# A nanobody against a methyltransferase-related DNA-binding protein

## The starting interface

The starting design was a nanobody (VHH) of 125 residues, modelled with all three of its complementarity-determining regions (CDRs) against the target, a methylated-DNA-[protein]-cysteine S-methyltransferase DNA binding domain-containing protein from Actinomycetota. All structures and binding effects described here were inferred by computation, and none was observed experimentally.

Target sequence: MKRAPTSSVGLAVRAGRRTGPTPYARAVLDVVDRIPPGRVLTYGDVAELMGRGSPRTVGAVLSEHGREVPWQRVVQASGRPAEPYLREALVLLVEEGCPVQGERVDLAAARWDGQDSTGGR

Starting nanobody: EVQLVESGGGLVQPGGSLRLSCAASGFTTVARPMAWFRQAPGKEREGVSGIFTSIDRTYYADSVKGRFTISSDNAKNTVYLQMNSLRPEDTAVYYCAREKYGFGDDLDEYYYDYWGKGTLVTVSS

The two are predicted to dock like this:
């Protein structure tokens, strides 16, 4: 995810409000928004849960739209948050009670099973 | 519950100084990006300065750079805005806010989920 360009300058922006995500991007954001605090998915898990896309395309969505959802709850297959926002993600994950060792989430302990009934907490 | 309470506003002459405080409860200010916004009469709310204490990041709108300093006191769970060399155009209601999921580098109010009630700063000769 990029730092300063979260301003709308680089987008076809400015029909009076922020440009909305594409249908694919909205689907990614909806999955990520369902991940409970203290739980994570990998980028591949998100694509698998949606039944389409790839880790790369999920990552592209979060790079552009991640500030709208708990983006920190999506990590690499190793459990490591992606650069360039690794430090930021770790701070947020630890605050949420996610089990972190070093720079990695303990996926065995924290991986979300995709069940919405726990998301009400 | 999350609460943000601003204080320290008042009437000051041009060239003067004020320090605003934002006392937070319900979360630790160290763990989330925090920011000051302001809204002048008849204008849209605009970002002033932000801080993400855990990663030692501060940032400022160009209009206040060099005059305003954002800081935090972790023991008091409080964020401050030191405003020096105040100008009439700094007159506004100043709001403290928390960024929900942000990276601590953006002052777009859309991304902030909790706001204080604001404190009025008037800079008048």
């Amino acid at each position: 995810m990029k730092r300063a360009p979260t301003s709308s300058v680089g987008l076809a922006v400015r029909a009076g409000r922020r440009t909305g995500p594409t249908p694919y991007a909205r689907a990614v954001l909806d999955v990520v928004d369902r991940i409970p605090p203290g739980r994570v998915l990998t980028y591949g898990d998100v694509a698998e849960l949606m039944g389409r896309g790839s880790p790369r395309t999920v990552g592209a969505v979060l790079s552009e739209h991640g500030r709208e959802v708990p983006w920190q709850r999506v990590v690499q297959a190793s459990g490591r948050p992606a650069e360039p926002y690794l430090r930021e993600a770790l701070v947020l994950l630890v605050e949420e009670g996610c089990p972190v060792q070093g720079e990695r989430v303990d996926l065995a302990a924290a991986r979300w099973d995709g069940q919405d009934s726990t998301g009400g907490r | 519950e999350v609460q943000l309470v601003e204080s320290g506003g008042g009437l000051v002459q041009p060239g003067g100084s004020l320090r605003l405080s934002c006392a937070a409860s319900g979360f630790t200010t160290v763990a989330r990006p925090m920011a000051w916004f302001r809204q002048a009469p008849g204008k849209e709310r605009e970002g002033v300065s932000g801080i993400f204490t855990s990663i030692d990041r501060t940032y400022y709108a160009d209009s206040v750079k060099g005059r305003f300093t954002i800081s935090s006191d972790n023991a008091k769970n409080t964020v401050y805005l030191q405003m020096n060399s105040l100008r009439p155009e700094d007159t506004a209601v100043y709001y403290c806010a928390r960024e929900k999921y942000g990276f601590g580098d953006d002052l777009d109010e859309y991304y902030y989920d909790y706001w204080g009630k604001g404190t009025l700063v008037t800079v008048s000769s």

Residues are numbered sequentially along each chain, without an antibody numbering scheme. CDR1 and CDR2 lay against a helical stretch of the target running from Arg87 to Glu95. There the binder's Phe52, Ser54 and Ile55 provided packing, while its Arg32 and Arg57 paired with target Glu95 and Glu88, respectively. CDR3 covered the target loop from Arg67 to Pro70, along with Trp71 and Tyr85, and gathered the acidic Glu99, Asp105 and Asp106 around target Arg67.

Each candidate was made from, and compared with, the parent sequence, meaning the best design up to that point.

## Aromatic and charged contacts across the CDRs

The first candidate changed Tyr101 to Met in CDR3, and it ranked worse. The tyrosine had rested against target Val69 and Pro70 while its backbone hydrogen-bonded to Trp71. The variant could not be placed reliably on the target, so its contacts were unknown. A flexible methionine may be a poor replacement for a flat ring, which stacks well against proline.

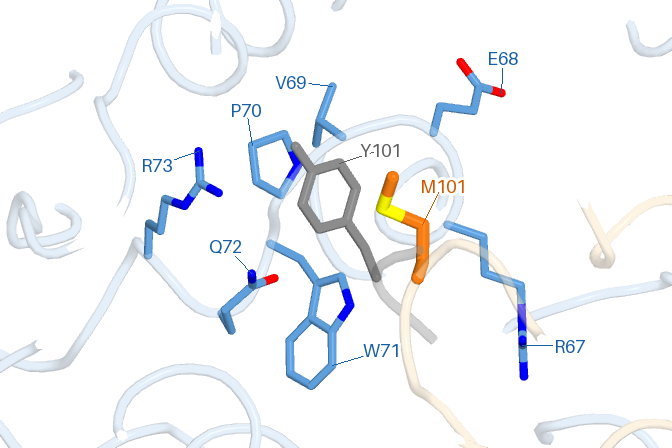
Tyr101 to Met beside target Val69, Pro70 and Trp71, with the old side chain in gray, the new one in orange and target residues in blue. The close-ups each come from a single predicted structure, whose polar contacts are dashed; the text counts only contacts that most of the models share.

Changing Arg32 to His in CDR1 left predicted affinity about the same. The salt bridge to target Glu95 disappeared, and the histidine only grazed Leu92. The nanobody shifted, and its Asp105 gained a hydrogen bond to target Tyr85. Either the bridge contributed little or the rearrangement made up for it.

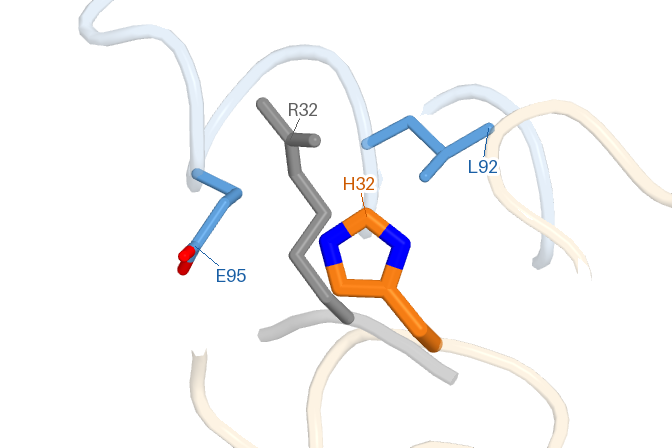
Arg32 to His near target Leu92 and Glu95.

A double substitution, Arg57 to Leu in CDR2 and Tyr111 to Pro in CDR3, had a negative predicted effect. Arg57 had paired with target Glu88, and Tyr111 had hydrogen-bonded to Arg18 and leaned on Arg67. Leucine carries no charge, and proline lacks the aromatic ring and constrains the backbone. With no dependable model of the complex, the loss could not be assigned to either change.

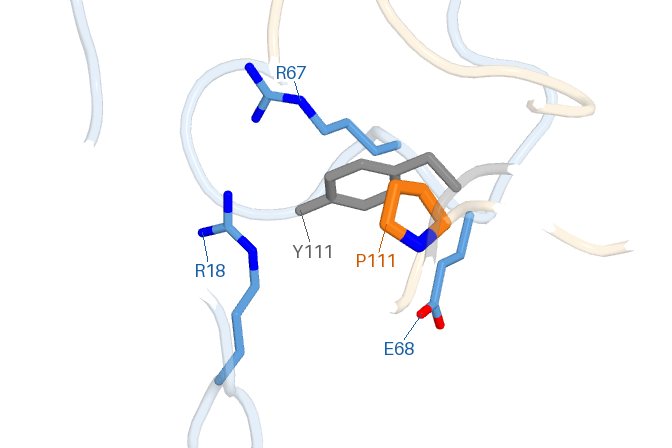
Tyr111 to Pro with target Arg18, Arg67 and Glu68.

Arg32 to Lys together with Tyr111 to Leu was predicted to be tolerated, ranking level with the parent sequence. Although still positive, the lysine did not bridge to target Glu95 and merely brushed Leu92. Leu111 gave up the hydrogen bond to target Arg18 but kept the packing against Arg67. The binder also moved, separating its Glu99 from Arg67. These polar contacts therefore seemed dispensable, and the starting design remained the parent sequence.

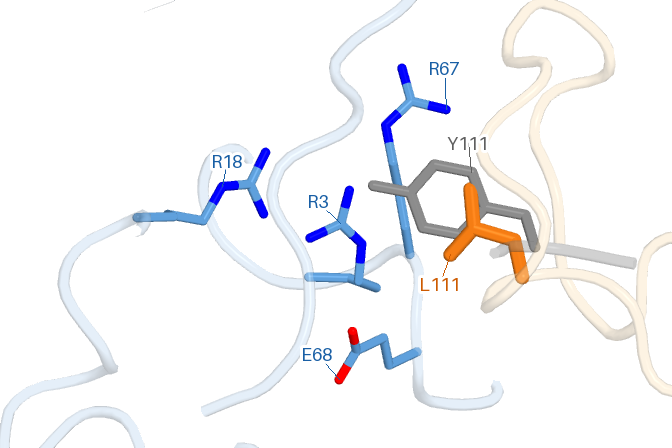
Tyr111 to Leu near target Arg18, Arg67 and Glu68.

## CDR2 and the target helix

With Ile55 to Val in CDR2, predicted affinity rose. Isoleucine had packed against target Arg87 and Glu88 and made a backbone hydrogen bond to Arg87. Valine, shorter by one carbon, kept the packing but lost that bond as the nanobody repositioned. The contacts alone did not explain the gain, although a smaller side chain may have let CDR2 settle more comfortably on the helix. This candidate became the parent sequence.

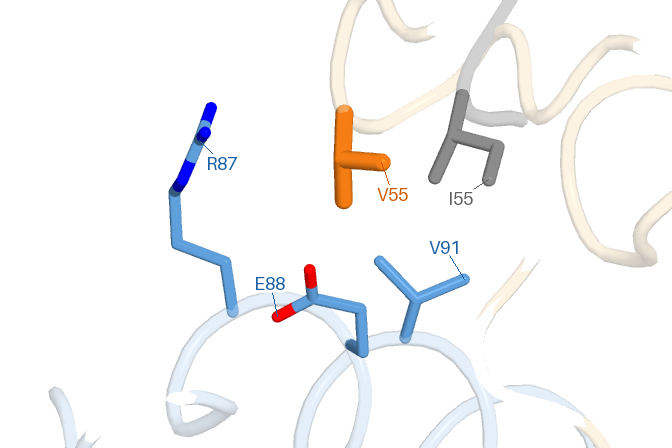
Ile55 to Val against target Arg87, Glu88 and Val91.

## Around the Arg67 loop and its flanks

Tyr110 to Asn in CDR3 made no appreciable difference to the ranking. In the new parent sequence, the tyrosine only skimmed target Glu68, and in the shifted variant the asparagine found no lasting partner. The ring had apparently contributed little. The substitution was not carried forward.

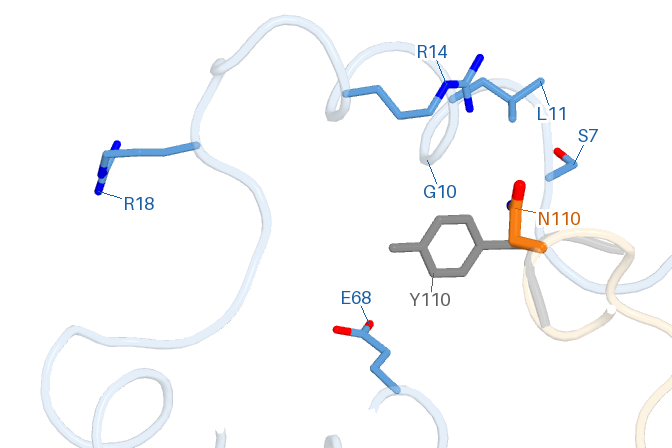
Tyr110 to Asn, with target Leu11, Arg14 and Glu68 among the residues drawn.

The candidate combining Arg57 to Leu with Tyr101 to His was predicted to bind much more weakly, and it yielded no trustworthy binding geometry. It removed the charge that paired with target Glu88 and put a smaller, more polar ring where tyrosine had covered Val69 and Pro70. Both positions had figured in earlier losses, but their shares in this one could not be separated.

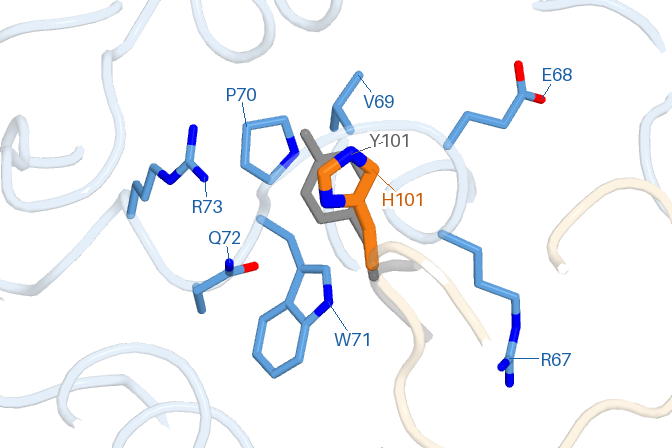
Tyr101 to His near target Val69, Pro70 and Trp71, with the variant laid onto the earlier design's pose.

Arg32 to Ile paired with Asp106 to Ile also ranked far worse. In the parent sequence, Arg32 now lay against target Leu92, and Asp106 formed a salt bridge with Arg67. The variant's position on the target was uncertain. Because position 32 had accepted histidine and lysine, the lost acid was a plausible cause, but a branched hydrophobic residue in CDR1 could also have been harmful.

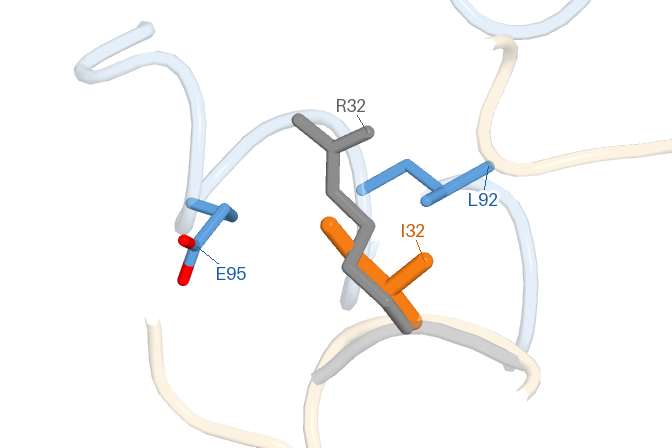
Arg32 to Ile near target Leu92 and Glu95, with the variant laid onto the earlier design's pose.

Predicted affinity fell when Asp105 to Gln was combined with Tyr111 to Lys. Both original CDR3 residues had engaged target Arg67, the aspartate by charge and the tyrosine by packing. No convincing complex emerged. Removing a negative charge and adding a positive one beside an arginine probably made the electrostatics less favorable, though neither change was examined alone.

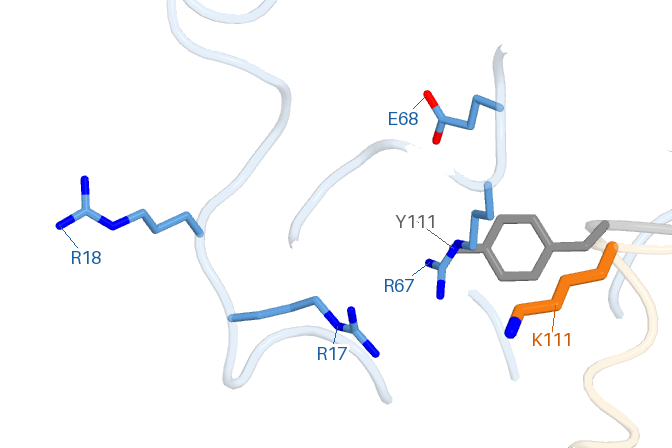
Tyr111 to Lys among target Arg17, Arg18, Arg67 and Glu68.

The predicted effect of Asp108 to Asn was neutral. This CDR3 aspartate had lain against target Arg14 and formed a salt bridge with it, whereas the uncharged amide held no persistent contact. Meanwhile, the binder's Tyr101 gained contact with target Glu68. The ion pair with Arg14 appeared expendable, as solvent-exposed pairs often are.

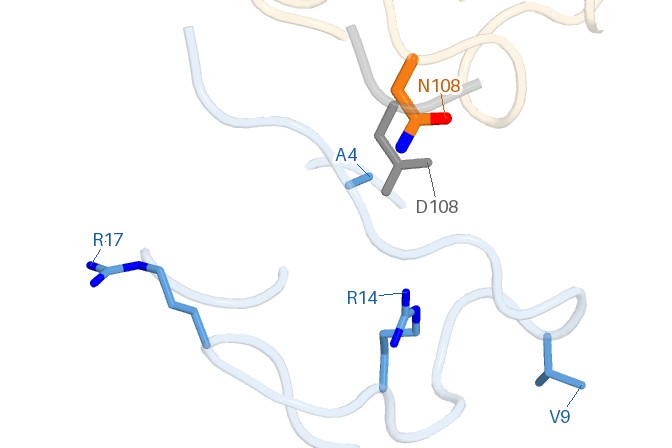
Asp108 to Asn near target Arg14 and Arg17.

Tyr114 to Ala, at the end of CDR3, ranked about the same as the parent sequence. Neither residue touched the target consistently, which probably explained why so large a truncation mattered so little. The binder did shift, and its Asp106 came to rest against target Arg67.

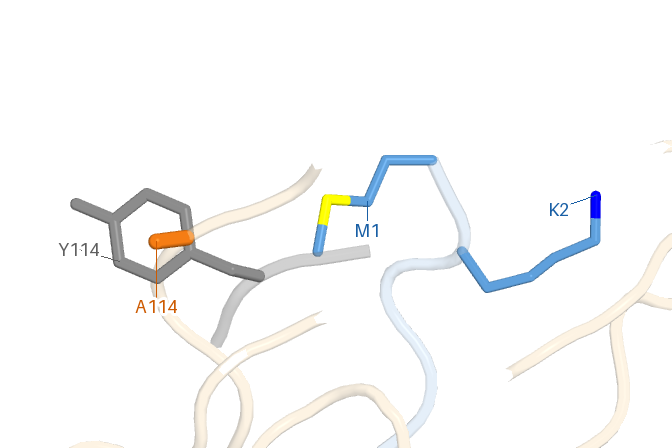
Tyr114 to Ala with target Met1 and Lys2.

Tyr111 to Phe was likewise predicted to be tolerated, with no clear gain. The ring still lay against target Arg67, and the binder's Asp106 again added packing there. Taken with the earlier leucine variant, this suggested that position 111 supplied nonpolar surface and did not need a hydroxyl. The Val55 design remained the parent sequence.

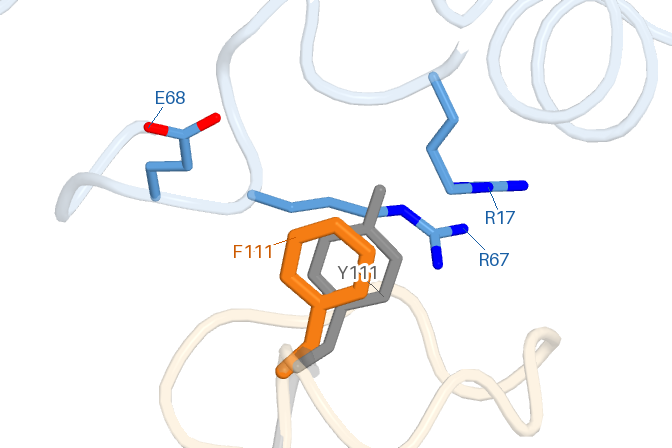
Tyr111 to Phe near target Arg17, Arg67 and Glu68, with the old binder laid onto the new pose.

## The surface around Glu88 and Val91

The substitution Phe52 to Ile in CDR2 was predicted to be damaging. Phenylalanine had spanned target Glu88 and Val91, but isoleucine kept hold of neither. As the nanobody moved, its Ala31 left target Glu95, Ser54 left Val91, and Arg57 lost its salt bridge with Glu88. A new contact between binder Tyr101 and target Glu68 did not compensate. The aromatic ring thus seemed to seat its neighbors on the helix as well as making contacts of its own.

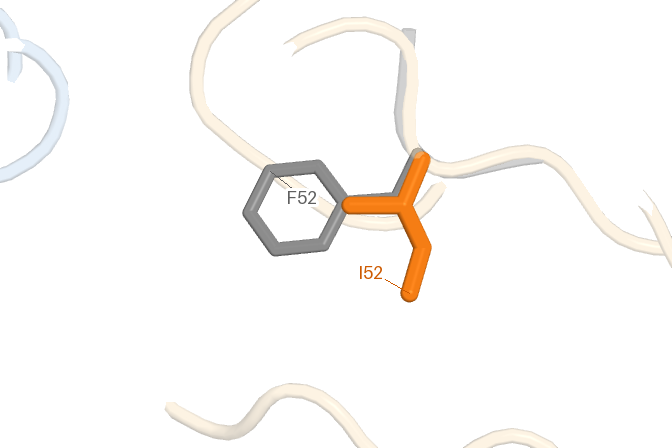
Phe52 to Ile, with the old binder laid onto the new pose and no target residue close enough to be drawn.

Nearby, Ser54 to Val ranked worse. Like serine, valine touched target Val91, and it added a backbone hydrogen bond to Arg87, while binder Tyr101 reached Glu68. In the altered pose, however, Phe52 lost contact with Val91. The bulkier residue may have displaced the ring, trading valuable packing for contacts worth less.

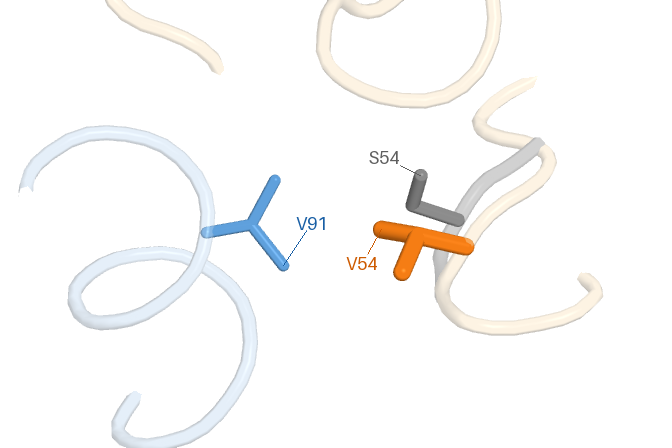
Ser54 to Val against target Val91.

## CDR3 near Tyr85, and CDR1 and CDR2 along the helix

A candidate carrying Phe103 to Pro and Tyr110 to Asn was predicted to bind more tightly. Phe103 had lain among target Arg67, Trp71 and Tyr85. In the repositioned complex, proline kept Tyr85 and met Leu11. Asn110 gave up the tyrosine's faint contact with target Glu68, which the binder's Tyr101 now touched.

Since Tyr110 to Asn alone had been neutral in the same parent sequence, proline was the likelier source of the gain, perhaps by stiffening CDR3 in a suitable shape. It was never examined alone, however, and both substitutions were carried forward.

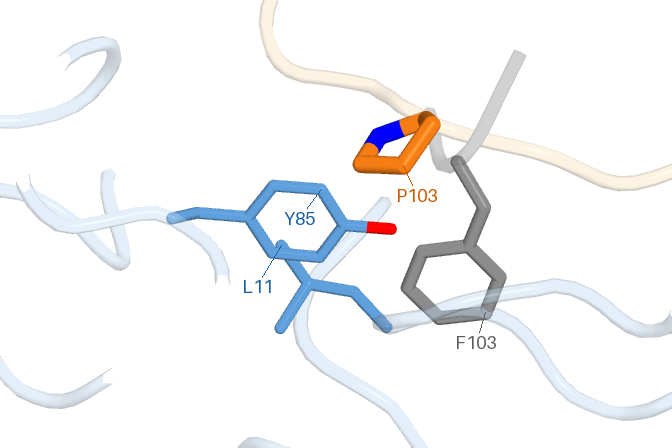
Phe103 to Pro with target Leu11 and Tyr85, the old binder laid onto the new pose.

For Val30 to Ser in CDR1, the predicted effect was positive. Neither side chain made sustained contact with the target, so the contacts offered no direct explanation. The pose changed and the binder's Tyr111 gained packing against target Glu68, suggesting an indirect influence through loop conformation. This candidate became the parent sequence.

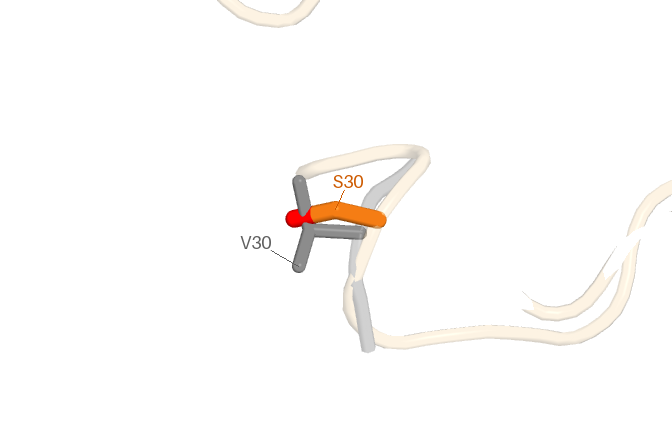
Val30 to Ser, with the old binder laid onto the new pose and no target residue near enough to appear.

Val55 to Leu in CDR2 lowered predicted affinity. Leucine kept the contacts with target Arg87 and Glu88 and extended to Val91. The nanobody shifted, its Gly102 gaining a backbone hydrogen bond to target Arg67 and its Tyr111 losing Glu68. Valine had now outranked both isoleucine and leucine, which suggested that a compact side chain suited this site even when a larger one touched more of it. Val55 was retained.

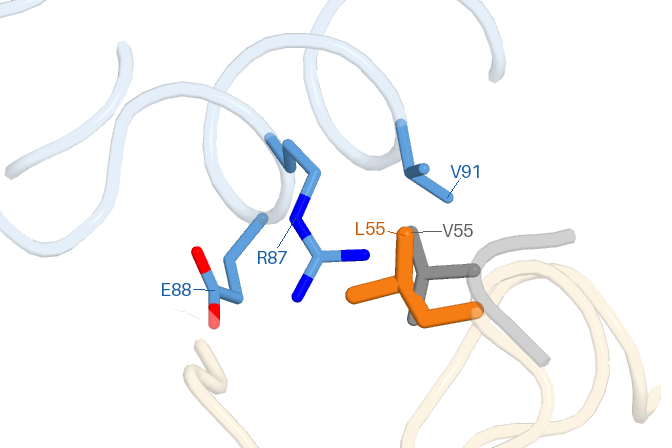
Val55 to Leu against target Arg87, Glu88 and Val91.

## The resulting interface

The best design carried Val30 to Ser, Ile55 to Val, Phe103 to Pro and Tyr110 to Asn. It ranked far better than the starting nanobody, and its interface was predicted with confidence.

Final nanobody: EVQLVESGGGLVQPGGSLRLSCAASGFTTSARPMAWFRQAPGKEREGVSGIFTSVDRTYYADSVKGRFTISSDNAKNTVYLQMNSLRPEDTAVYYCAREKYGPGDDLDENYYDYWGKGTLVTVSS

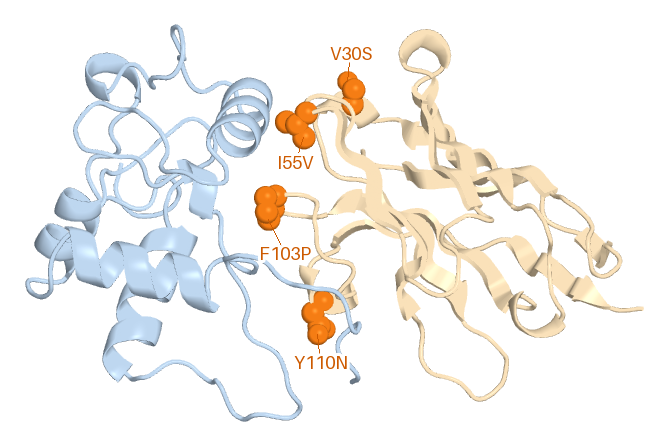
The whole final complex, with the target in pale blue, the binder in pale orange and the side chains that differ from the start as orange spheres.

On the target helix, the predictions favored an aromatic residue at binder position 52, covering Glu88 and Val91, with small neighbors. Ser54 touched Val91 and hydrogen-bonded through its backbone to Arg87, while Val55 fitted against Arg87 and Glu88. Ala31 met Glu95, and the positive Arg57 paired with Glu88, although the arginine's importance was inferred only from double substitutions.

In CDR3, the predictions favored tyrosine at position 101, lying along target Glu68, Val69 and Pro70 with a backbone hydrogen bond to Trp71. They also favored the compact Pro103, which in the final model nestled among Arg67, Trp71, Tyr85 and Glu88. Asp105 paired with Arg67 and bonded to Tyr85, and position 111 suited an aromatic or leucine side chain against Arg67. Binder positions 108, 110 and 114 appeared permissive, as did position 32 for histidine and lysine.

The predictions argued against removing the ring at binder position 52 or 101 and against adding bulk at 54 or 55. With less certainty, because the changes came in pairs, they also disfavored neutralizing Arg57, Asp105 or Asp106, and placing proline or a positive charge at position 111, beside target Arg67.